Mutational analysis of an antibody Fv designed against a Shewanella ABM domain-containing protein

Target, an ABM domain-containing protein from Shewanella: MGQLWINAGLVTEAGLDTDEVRLALHTLAASTVKEAGCIKFEVLQHQDNPSRFTLWEHWVSSDALSAHFEAEHTLAYLARNLTKVTYIENLTMVTNEEK

Starting Fv, with VH and VL each numbered sequentially: VH: QVQLQESGPGLVAPSQSLSITCTVSGFSLTDYQVNWVRQPPGKGLEWLGMIFTSGNTRYNSALKSRLSISKDNSKSQVFLKMNSLHTDDTARYYCARSDFLSLDYWGQGTTVTVSS VL: DIVLTQSPASLSASVGETVTITCRASGNVPRLLAWYQQKQGKSPQLLVYYANVLADGVPSRFSGSGSGTQYSLKINSLQPDDFGSYYCQHLVGTRTFGGGTKLEIK

All structures are computed rather than measured, so every effect on binding should be read as a prediction.

1. VL L32K is strongly disfavored by the calculation relative to the starting Fv, which remains the current lead. The CDR-L1 leucine rests against target F69, whereas the lysine variant yields no reliable binding geometry. A charge is probably costly beside this aromatic ring.

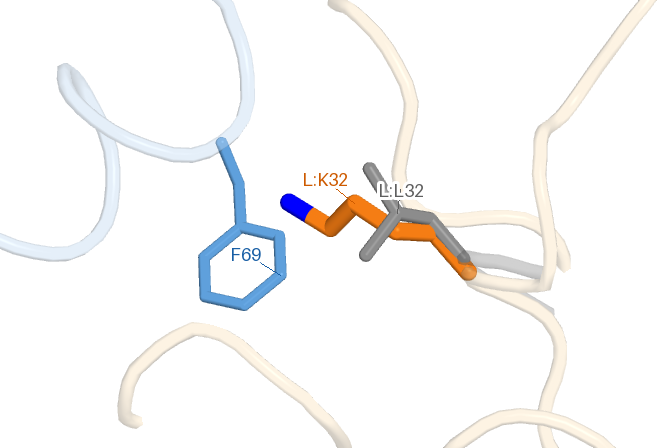
VL L32K beside target F69, with the old side chain in gray, the new one in orange and target residues in blue. These views use one predicted model apiece and draw its polar contacts as dashes; the text counts only contacts that most of the models share.

2. VH Q33N + VH F52Y is predicted to destabilize the complex severely. In the current lead, VH Q33 (CDR-H1) hydrogen-bonds to target D63 and S66, and VH F52 (CDR-H2) lies against target D63. The variant cannot be placed with confidence. The shorter amide may fall short of its partners, or the added hydroxyl may fit poorly, but the two effects are not separated.

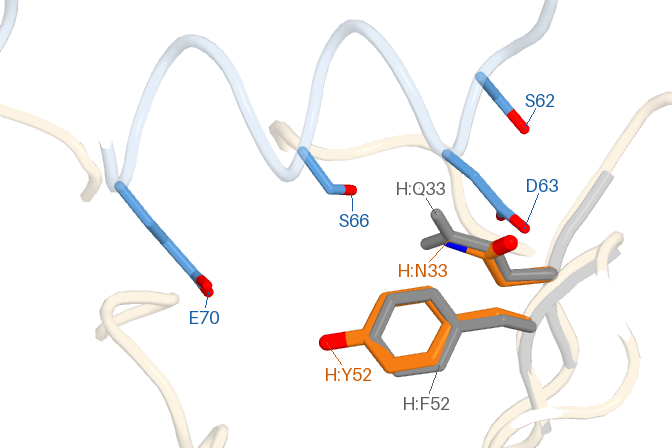
VH Q33N + VH F52Y, overlaid on the earlier design's pose, with target S62, D63, S66 and E70.

3. VL L32D + VL G93S is far inferior by the score. The mutations replace the leucine on target F69 and the CDR-L3 glycine whose backbone hydrogen-bonds to target E70, and the modeled complex becomes uncertain. A carboxylate against the ring is a plausible cause, although the serine may contribute.

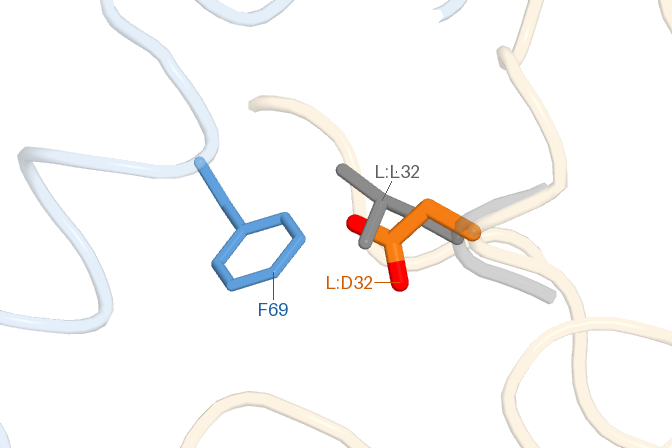
VL L32D with target F69.

4. With VL L32R + VL Y49K, predicted binding is reduced. The arginine still lies against target F69, but the lysine only grazes target I88, which the framework tyrosine covered. The hydrogen bond from VL G93 to target E70 also disappears. Both mutations bring charge to nonpolar surface, and either could be responsible.

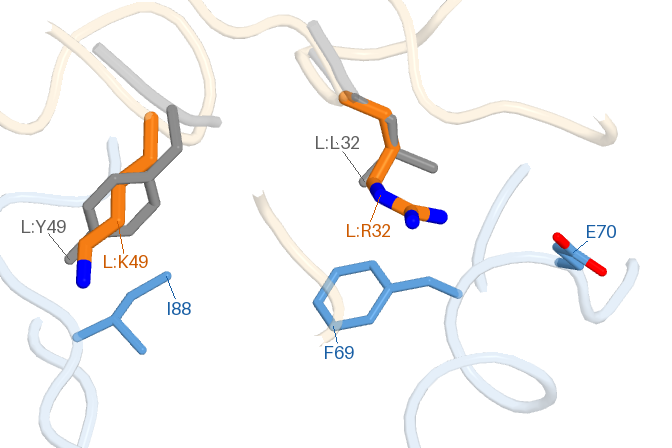
VL L32R + VL Y49K with target F69, E70 and I88.

5. VL G93L is predicted to be neutral and is not carried forward. The glycine's backbone hydrogen bond to target E70 gives way to leucine packing against the same residue. The two contacts may be of similar value, or neither may matter much.

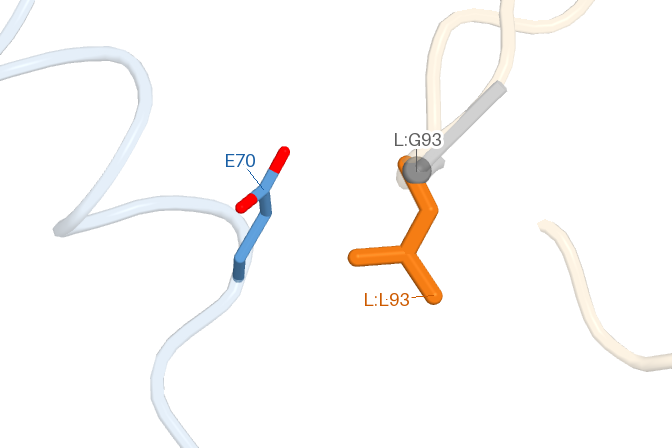
VL G93L with target E70.

6. VL N52Q is favored by the calculation, and this design becomes the current lead. In CDR-L2, both amides hydrogen-bond to the backbone of target V85, in a strand. Packing against target K84 diminishes, as does that of VH D31 against target G2. The longer side chain may reach the strand with better geometry, but the contacts alone do not explain the gain.

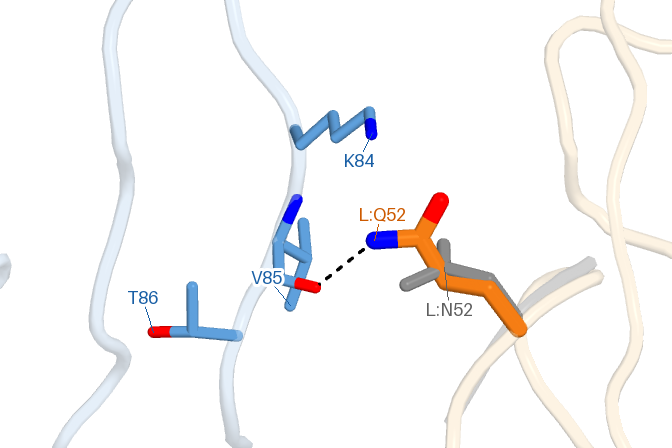
VL N52Q with target K84, V85 and T86.

7. VH Q33H + VH R58N is predicted to be highly deleterious. It removes both the glutamine that bonds to target D63 and S66 and the CDR-H2 arginine that forms a salt bridge with target E70. No dependable model of the complex results. Altering two polar contacts along one acidic helix may be too disruptive, though each mutation's share is unknown.

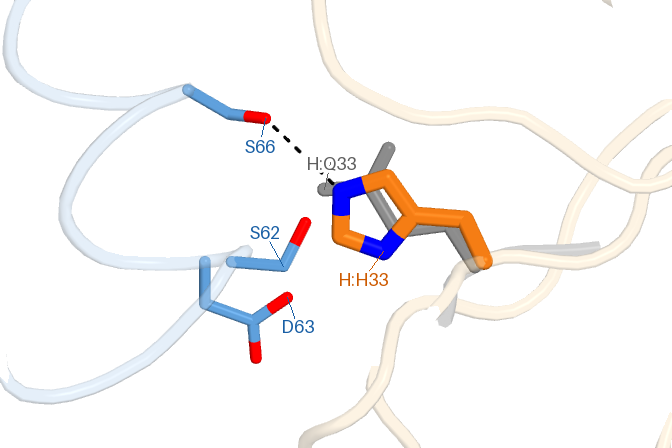
VH Q33H with target S62, D63 and S66.

8. VH S54R is inferior to the current lead by the score. This CDR-H2 position keeps its backbone hydrogen bond to target D63, and the arginine adds no salt bridge. Elsewhere, VH D31 regains packing with target G2, but VH L101 loses its contact with target I88 and VL G93 its bond to target E70. Accommodating the large side chain may shift the wider interface.

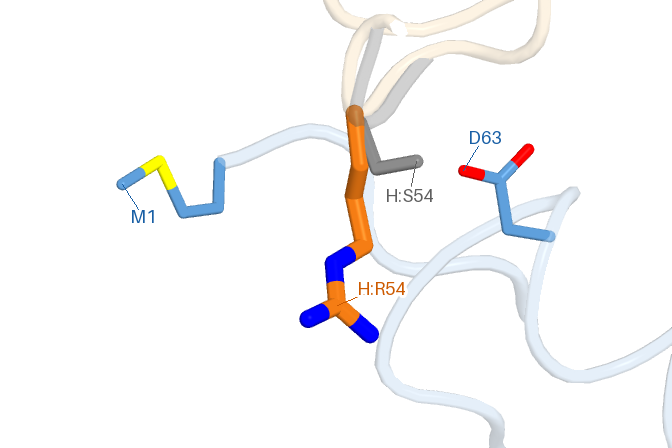
VH S54R with target M1 and D63.

9. VL N28F leaves predicted binding essentially unchanged and is not retained. The CDR-L1 asparagine only brushes target A79, while phenylalanine lies across target L75, L78 and A79. The chemistry suits this nonpolar helix, and the contacts do not explain the absence of a gain.

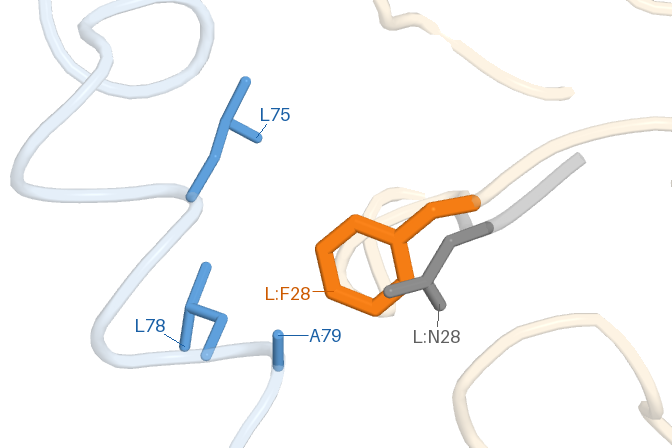
VL N28F with target L75, L78 and A79.

10. For VL P30K, predicted binding is sharply reduced. The CDR-L1 proline sits against target L75 and L78, and the lysine variant has no well-defined placement. Charge probably suits these leucines poorly, and the loop may also lose rigidity.

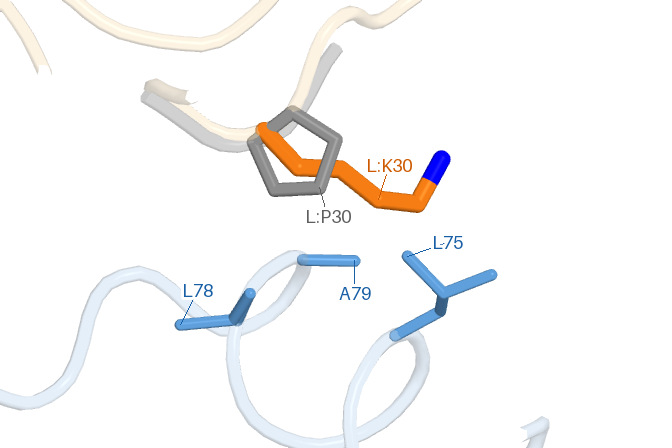
VL P30K with target L75, L78 and A79.

11. VH F100W + VL R31Q is predicted to stabilize the complex, and both mutations join VL N52Q in the current lead. In CDR-H3, tryptophan keeps the phenylalanine's contacts with target helix residues L65, S66 and F69 and extends to strand residues L4 and I6. In CDR-L1, the arginine's salt bridge to target E13 and hydrogen bond to the target T83 backbone are lost, leaving glutamine in marginal contact with target N81 and T83. VL Y50 also gains contact with target F69. Fuller occupation of the hydrophobic site between helix and strand is a likely explanation, but neither mutation is tested alone.

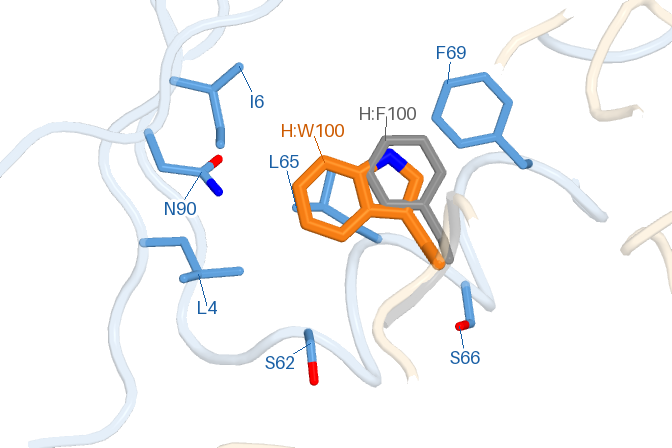
VH F100W with target L4, I6, S62, L65, S66, F69 and N90.

12. VL L32I is neither favored nor disfavored by the calculation, so the current lead keeps leucine. Both isomers rest on target F69, suggesting that nonpolar character matters more here than the position of the branch.

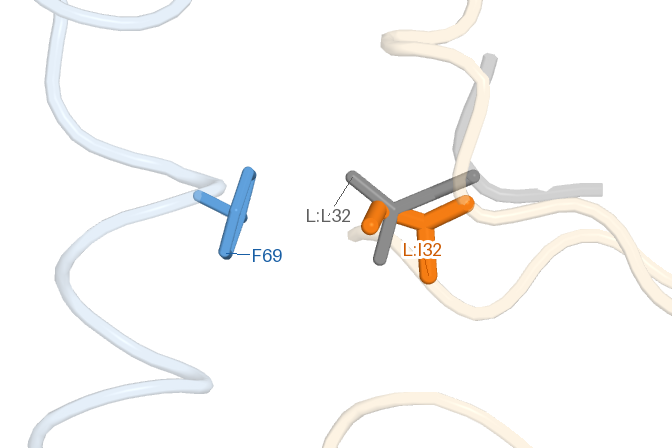
VL L32I with target F69.

13. Predicted binding is about the same with VH S54A, which is not adopted. The hydrogen bond to target D63 comes from the backbone and survives the mutation. The hydroxyl thus appears dispensable, and the contrast with arginine suggests a preference for a small residue.

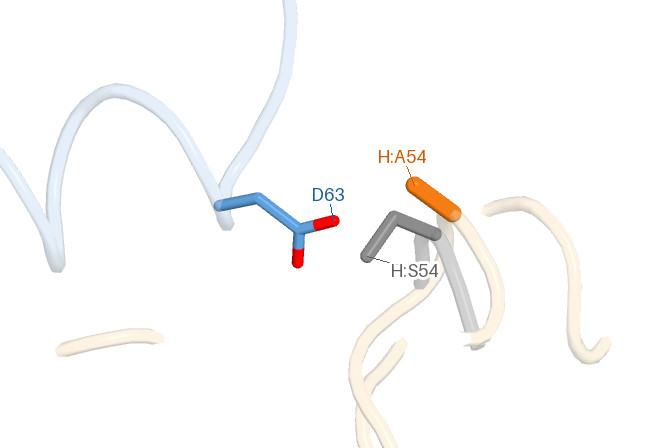
VH S54A with target D63.

14. VH W100E is predicted to destabilize the complex greatly. Glutamate still touches target L65, S66 and F69 but no longer reaches target L4 and I6, and a new contact between VH L101 and target F69 does not compensate. The penalty probably reflects both lost aromatic surface and a carboxylate drawn out of water into a hydrophobic site.

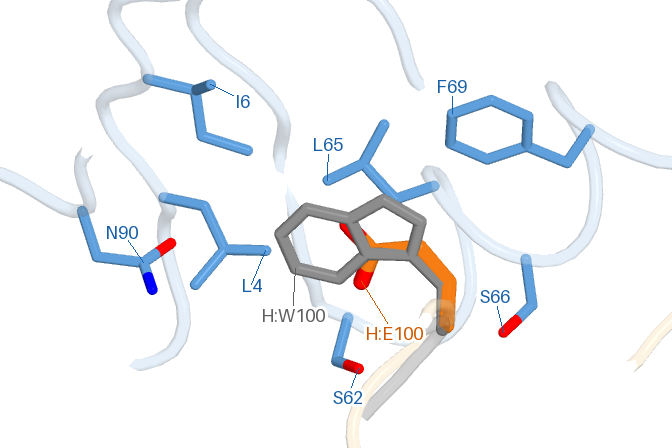
VH W100E with target L4, I6, S62, L65, S66, F69 and N90.

15. VL L32V is comparable to the current lead by the score and is not kept. Valine preserves the contact with target F69, while VL V92 in CDR-L3 gains contacts with target F69 and E70. This neighbor may make up for the smaller side chain, and the result again points to tolerance of aliphatic residues.

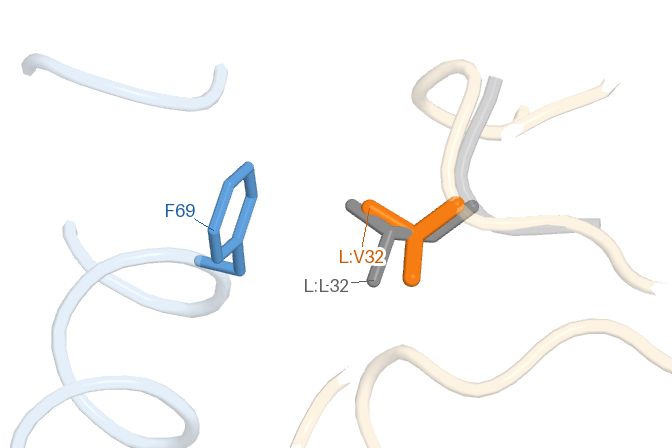
VL L32V with target F69.

16. VH Q33H, this time alone, is disfavored by the calculation. Histidine keeps the hydrogen bond to target S66 and lies against target S62 and D63, but lacks the glutamine's bond to the latter. VH T53, VH W100 and VL P30 lose packing with target D63, L4 and L75, respectively, while VL L32 gains contact with target L78. The rigid ring seems unable to span both polar partners as glutamine does.

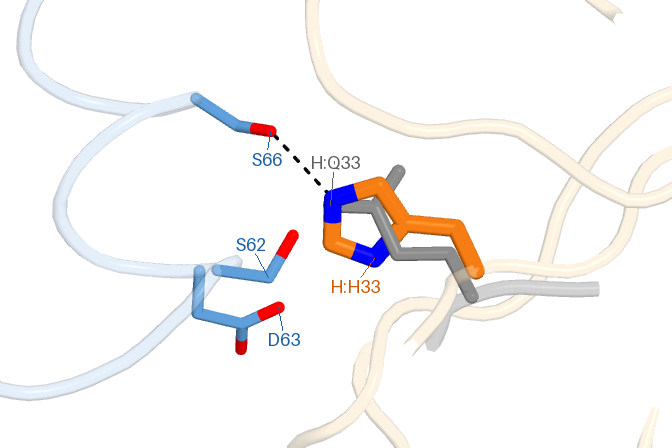
VH Q33H with target S62, D63 and S66.

17. VL P30Y is predicted to be beneficial and enters the current lead. Tyrosine retains the proline's contacts with target L75 and L78 and adds target A79, although VL G93 loses its hydrogen bond to target E70. Broader coverage of the nonpolar helix face probably accounts for the gain. Because proline is replaceable, the earlier lysine result more likely reflects charge than lost rigidity.

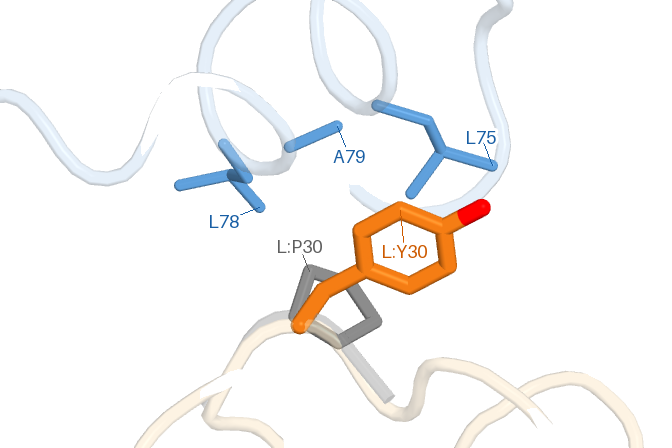
VL P30Y with target L75, L78 and A79.

The best design overall carries VH F100W + VL P30Y + VL R31Q + VL N52Q. It is far superior to the starting Fv by the score, and its interface is modeled with confidence.

Final Fv: VH: QVQLQESGPGLVAPSQSLSITCTVSGFSLTDYQVNWVRQPPGKGLEWLGMIFTSGNTRYNSALKSRLSISKDNSKSQVFLKMNSLHTDDTARYYCARSDWLSLDYWGQGTTVTVSS VL: DIVLTQSPASLSASVGETVTITCRASGNVYQLLAWYQQKQGKSPQLLVYYAQVLADGVPSRFSGSGSGTQYSLKINSLQPDDFGSYYCQHLVGTRTFGGGTKLEIK

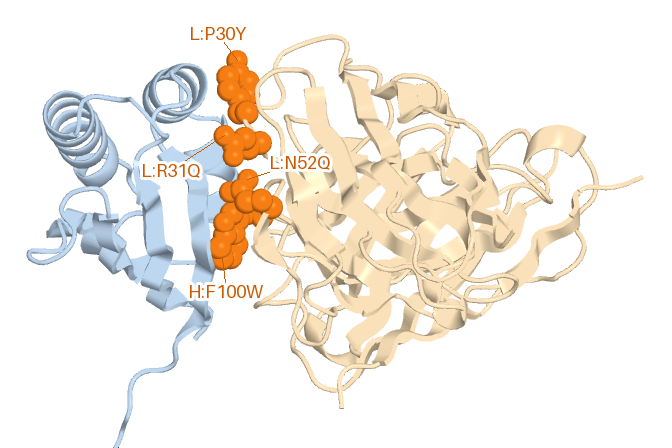
The final complex, with the target in pale blue, the Fv in pale orange and side chains that differ from the start as orange spheres.

Against this target, the predictions favor a binder that covers the hydrophobic surface with aromatic and aliphatic side chains. A large aromatic residue at VH 100 occupies the site formed by target L4, I6, L65 and F69, with tryptophan favored when paired with VL R31Q. Tyrosine at VL 30 covers target L75, L78 and A79, and leucine, isoleucine or valine at VL 32 serves about equally against target F69. VL Y49, Y50 and V53 extend the modeled packing over target V85 and I88, although none is mutated alone.

At the polar positions, the predictions favor glutamine at VH 33, bonding to both target D63 and S66, and glutamine at VL 52, bonding to the target V85 backbone. A small residue suffices at VH 54, whose backbone joins VH T53 in engaging target D63. VH R58 retains its salt bridge to target E70, though its separate value is untested.

The calculations argue against charged residues at VL 30, VL 32 and VH 100, arginine at VH 54 and histidine at VH 33. Extra hydrophobic bulk at VL 28 or VL 93 is tolerated but brings no predicted benefit.